Client: The target is a PASTA domain-containing protein from an unclassified Mesorhizobium: MVDFDALLFGPTYEVFGEPAKLTVKDGFPQDLTVIDKTEGIEVLDGPSVATILPAAVVRAALLAEKGIAVADLPGASLSLNGKDWTVVRHGYAPSPQGEDKGEIRLILDEVNCG

The starting design is an 89-residue minibinder: SEDQEEQMRIMDMKIGYNSEVISDLKKGKYRPSLRGIIGYIKTMIRSYNIILEDAKNLGIKDKKLIRRFKRVLKDFKDLLKEKEKELNQ

Predicted complex (target, then binder):
């Protein structure tokens, strides 16, 4: 059995990972290590249509470890690099071992607080 | 075999994943320090060499897959040279 965490995700998150706090509805803040893509990633919004949206990327295994259900992600709050975001939706990155063994892309909207 | 198929899936996944990382690094879209980036690239080069040796030991003969994997390894090596030159400026 090959350990994708040791070969792919571990080294990547060790260098590129940043601390964040995720708070799902009616939950407590949970510490996460995420890859900051708030500059924007290309997201396909239809055939041959791409949009640049702010994002953060997290291991599905980490969400499971923290007891965070994928269904609870829309509307959650994310604190990352001194900024507050709302998770609008999520997507799975492709994984040969299944979506629950890979990465989840959190699509973010900036919080416009008063 | 099951072991060969699993190894080939790993190689294919690393090709896709690391090609995106390399693209971002070439564009300068990264937050870690230059030293952190260099360390990461060195780790990836070591990992790719190990995976190629494992593929050889498993008898994997998919020449296109091996060529694609070696191309990503070459891209990491080229990028390392660029970043080390940048560090010494």
């Amino acid at each position: 059995m090959v350990d994708f965490d040791a070969l792919l995700f571990g080294p990547t998150y060790e260098v590129f990972g940043e601390p964040a706090k995720l708070t799902v509805k009616d939950g407590f803040p949970q510490d996460l290590t995420v890859i900051d893509k708030t500059e924007g990633i290309e997201v396909l919004d239809g055939p041959s249509v791409a949009t640049i949206l702010p994002a953060a990327v997290v291991r599905a295994a980490l969400l499971a470890e923290k007891g965070i259900a994928v269904a609870d992600l829309p509307g959650a709050s994310l604190s990352l690099n001194g900024k507050d975001w709302t998770v609008v939706r999520h997507g799975y990155a492709p994984s040969p071992q299944g979506e629950d063994k890979g990465e989840i892309r959190l699509i973010l909207d900036e919080v416009n607080c008063g | 075999s099951e072991d060969q198929e699993e190894q080939m899936r790993i190689m294919d996944m690393k090709i896709g994943y690391n090609s995106e990382v390399i693209s971002d690094l070439k564009k300068g879209k990264y937050r870690p320090s230059l030293r952190g980036i260099i360390g990461y690239i060195k780790t990836m080069i070591r990992s790719y060499n190990i995976i190629l040796e494992d593929a050889k030991n498993l008898g994997i003969k998919d020449k296109k897959l091996i060529r694609r994997f070696k191309r990503v390894l070459k891209d990491f090596k080229d990028l390392l040279k660029e970043k080390e030159k940048e560090l010494n400026q």

How does it sit?

Consultant: All structures and outcomes here are computed, not measured. Along the binder's first helix, I10, M13 and Y17 cover a hydrophobic patch formed by target V2, F4, L8 and F9, while V21 and L25 meet target F16. In the following loop, R31 pairs with target E18 and D36. From the second helix, Y40 lies across target P11, T12, V15 and F16.

Client: Is the R31Q candidate predicted to bind worse than this baseline?

Consultant: No, they're comparable. Glutamine gives up the salt bridges to target E18 and D36 and finds no lasting partner, so those bridges appear dispensable. The binder keeps R31.

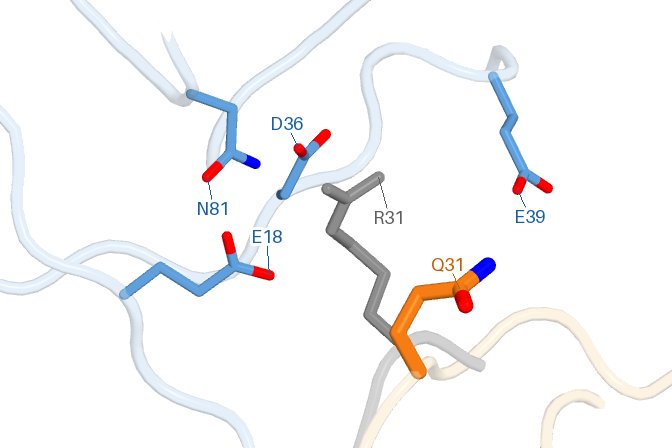
R31Q near target E18, D36 and N81, with the old side chain gray, the new one orange and target residues blue. Throughout, dashed lines are the polar contacts of just the one model drawn; the text counts only contacts that most of the models share.

Client: Where does Y40R land relative to the baseline?

Consultant: Far below it in predicted binding. Tyrosine covers the largely nonpolar surface around target P11, V15 and F16, which probably suits a charged side chain poorly. The arginine candidate cannot be placed reliably, so its contacts are unknown.

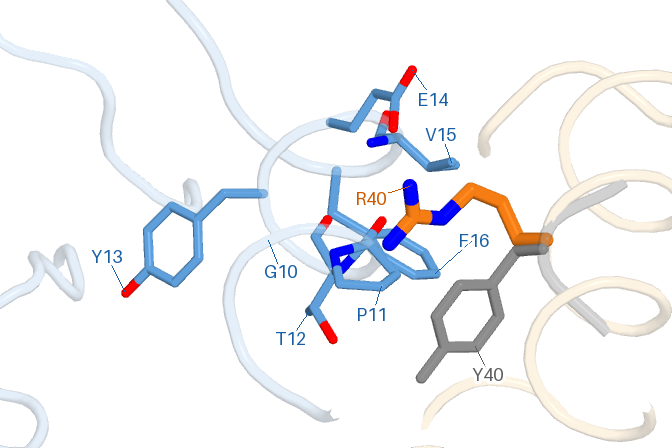
Y40R laid onto the earlier pose, near target P11, T12, V15 and F16.

Client: If we swap in E20A, does the binder hold on any differently?

Consultant: Not really; the modelled hold is much the same. The first helix loses its salt bridge to target R105, and binder K14 loses a hydrogen bond to the backbone of target L7. Neither seems essential, and the baseline stands.

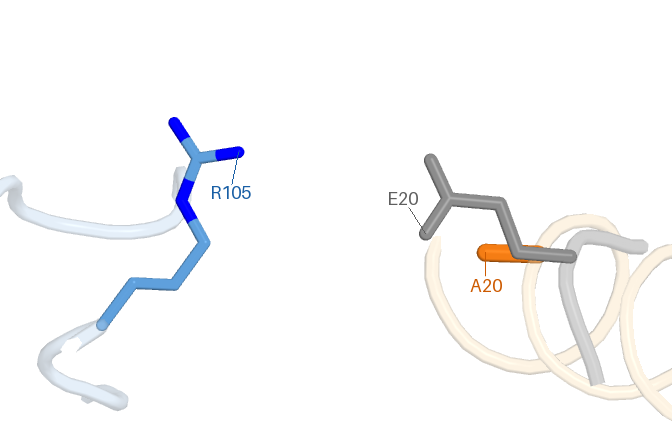
E20A beside target R105.

Client: Does Y17A weaken or strengthen the grip?

Consultant: Neither, by prediction. Tyrosine rests against target L8, F9 and T12 and hydrogen-bonds to E103, whereas alanine only grazes target P94. The binder shifts, bringing its M11 onto target F4 and its M44 onto target L8, which may compensate. Y17 stays.

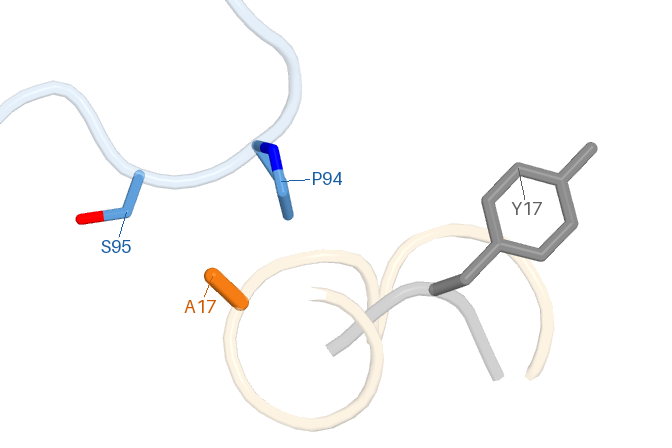
Y17A near target P94 and S95, with the old binder laid onto the new pose.

Client: Is binding enhanced by S47L?

Consultant: No, it is predicted to diminish. This second-helix serine just brushes target L7, and with leucine there is no dependable pose. The larger side chain may not fit, but the contacts cannot confirm that.

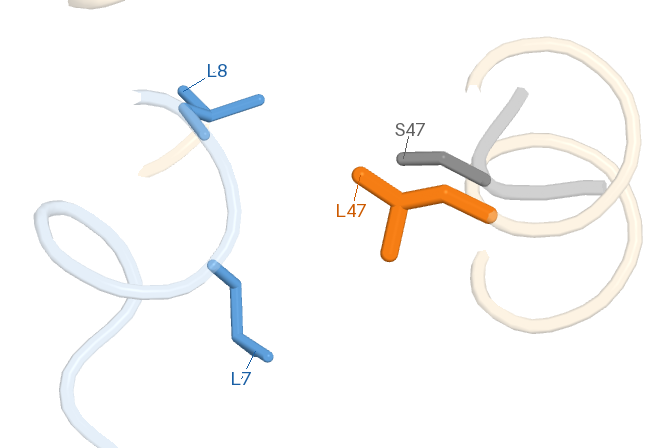
S47L near target L7 and L8.

Client: Say we engineer P32A into the binder. Gain, loss, or no real change?

Consultant: A predicted gain, and it becomes the baseline. The loop proline touches target V15 and F16, while alanine here touches only F16. Contacts also drop away elsewhere, so they don't explain the gain. Removing proline's backbone constraint might let the loop settle better.

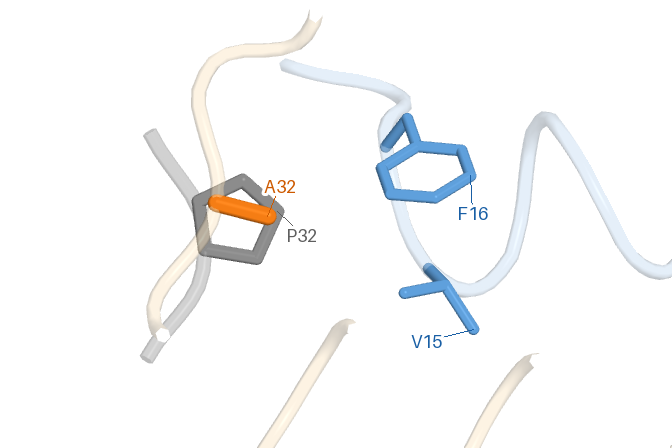
P32A beside target V15 and F16.

Client: Is L25I worse at binding than that baseline?

Consultant: No, it's predicted to be better, and it is carried forward with P32A. Both side chains reach from the first helix to target F16. Isoleucine branches closer to the backbone and may fit the ring more snugly, though it adds no new partner.

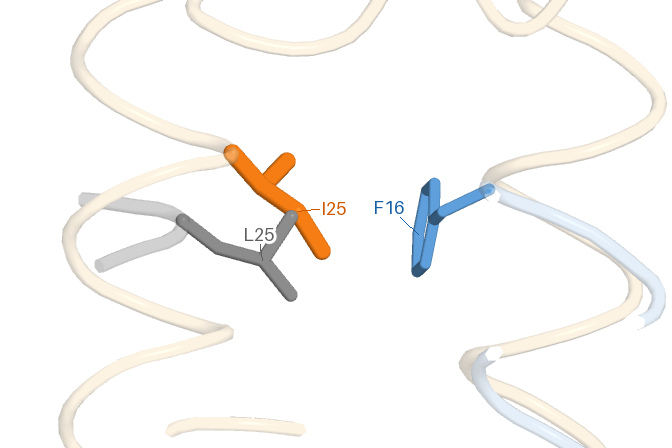
L25I beside target F16.

Client: Where does I25W land?

Consultant: Below the baseline in the predictions, so I25 stays. Tryptophan hardly engages target F16, and the binder shifts, taking its M13 off target F4 and L8. With leucine and isoleucine both fitting, tryptophan is probably too bulky.

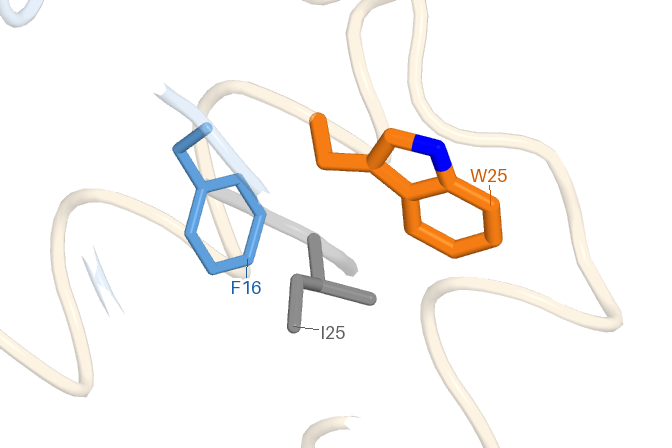
I25W near target F16, with the old binder laid onto the new pose.

Client: With Y17F swapped in, does the hold change?

Consultant: Yes, the binder is expected to lose hold. The ring still meets target L8, F9 and T12, but without the hydroxyl it loses target E103. Since alanine is tolerated in a shifted pose, the hydrogen bond may matter mainly while a ring occupies this spot.

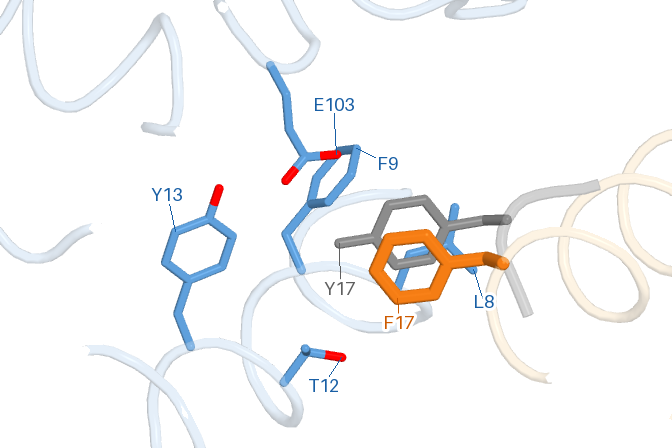
Y17F among target L8, F9, T12 and E103.

Client: Would G36F weaken or strengthen the grip?

Consultant: It weakens the computed grip. Glycine and phenylalanine both merely skim target V15 from the second helix, so the contacts offer no explanation. The added bulk earns no extra packing.

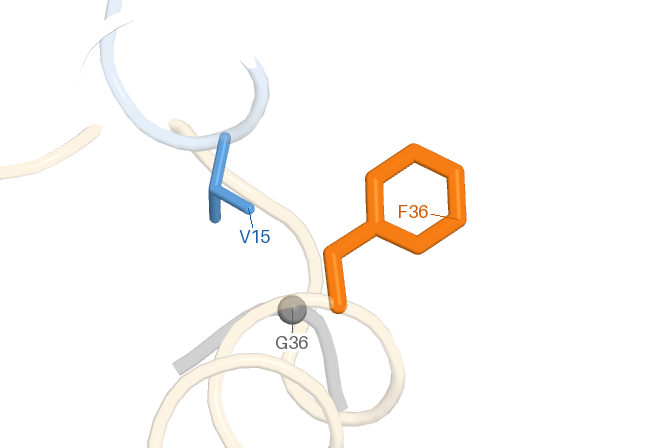
G36F near target V15.

Client: Does the E6M mutation enhance binding?

Consultant: No, predicted binding is essentially unaltered. Early in the first helix, glutamate touches target V2, and methionine reaches target F4 as well. That extra nonpolar contact seems to add little, so E6 remains.

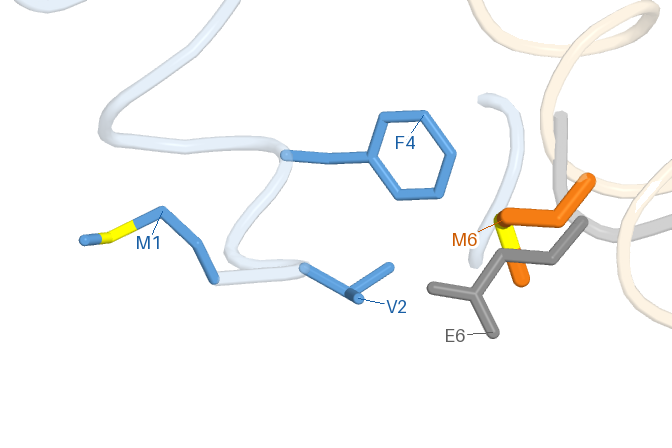
E6M beside target M1, V2 and F4.

Client: Say we introduce R31W. Gain, loss, or no real change?

Consultant: A large predicted loss. Tryptophan still touches target E18, but loses the salt bridge to it and the contact with target N81. Glutamine also lacks the charge and is tolerated, so the likelier trouble is a bulky ring in this polar setting.

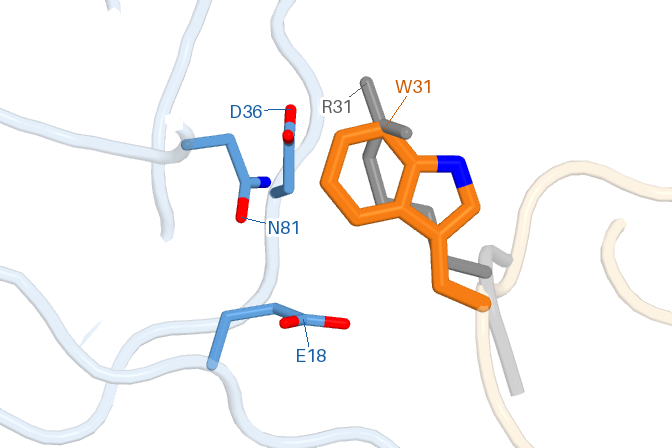
R31W near target E18, D36 and N81.

Client: Is I37V worse at binding than the baseline?

Consultant: No, the predictions are comparable. Both second-helix side chains sit at the fringe of target V15 and F16, so trimming a methyl group probably changes little. I37 is retained.

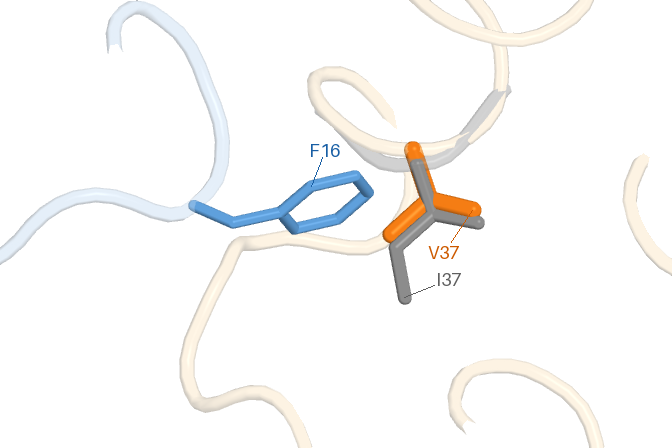
I37V near target F16.

Client: Where does the N18V candidate land?

Consultant: Below the baseline, as modelled. Either residue makes only glancing contact with target L8, but binder M13 leaves target F4 and L8 for P94. Valine may disturb how the first helix lies on that patch.

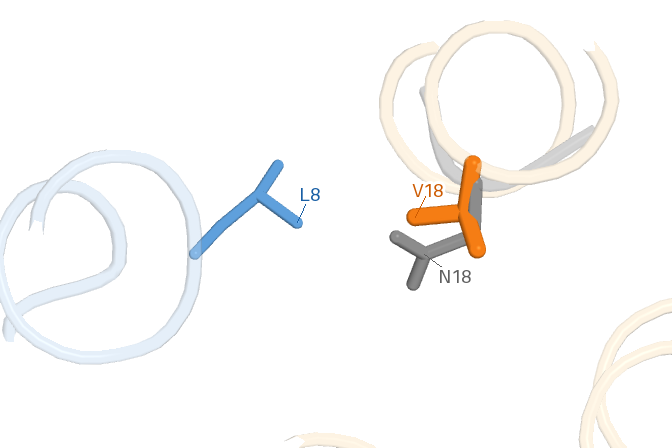
N18V near target L8.

Client: If we swap in M13R, does the binder hold on differently?

Consultant: Not really in predicted strength, though the pose moves. Methionine nestles among target F4, L8, F9 and P96; arginine instead forms a salt bridge with target E99. Binder Q7 and M11 take over target F4, perhaps offsetting the lost packing. The baseline is unchanged.

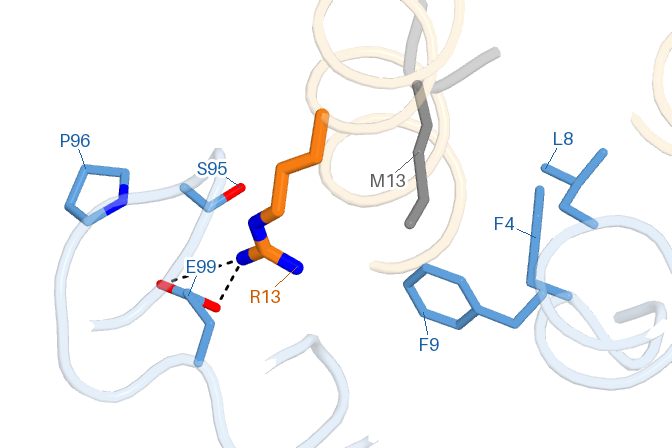
M13R with target F4, L8, F9, P96 and E99.

Client: Does M13F weaken or strengthen the grip?

Consultant: It greatly strengthens the predicted grip and joins the baseline. Phenylalanine meets the same target F4, L8, F9 and P96, and its rigid ring plausibly fills this aromatic-rich patch better than methionine. The second helix also gains contacts: Y40 hydrogen-bonds to target T12, M44 meets target L8, and S47 meets target L7.

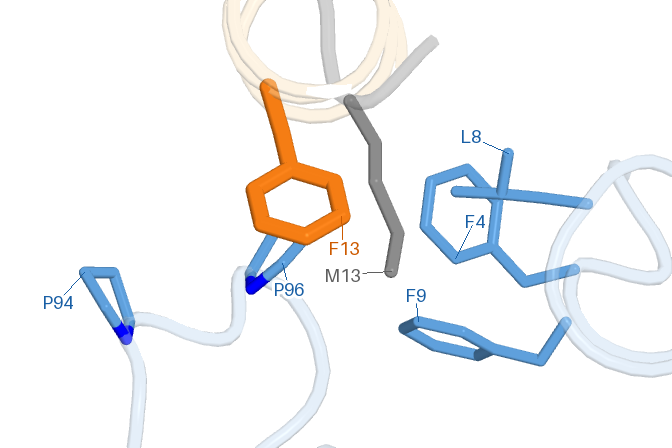
M13F among target F4, L8, F9 and P96.

Client: Which candidate ranks highest overall?

Consultant: M13F/L25I/P32A, which has a confidently modelled interface and is predicted to bind far better than the start: SEDQEEQMRIMDFKIGYNSEVISDIKKGKYRASLRGIIGYIKTMIRSYNIILEDAKNLGIKDKKLIRRFKRVLKDFKDLLKEKEKELNQ

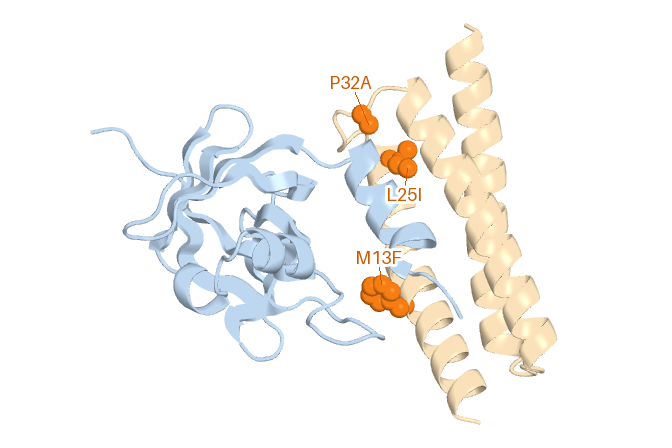
The whole final complex, target pale blue and binder pale orange, with the M13F/L25I/P32A side chains as orange spheres.

Client: What does this target want from a binder?

Consultant: The predictions favor well-fitted hydrophobic side chains on two neighboring patches. Around target F4, L8 and F9, they favor phenylalanine at binder position 13, and tyrosine over phenylalanine at 17, where the hydroxyl reaches target E103. Around target P11, V15 and F16, they favor isoleucine at binder position 25, alanine at 32 and tyrosine at 40.

The salt bridges from binder E20 and R31 each appear optional. On the binder, avoid arginine at 40 and tryptophan at 31 above all, and also tryptophan at 25, phenylalanine at 36, leucine at 47 and valine at 18. Fit seems to count for more than added hydrophobic bulk.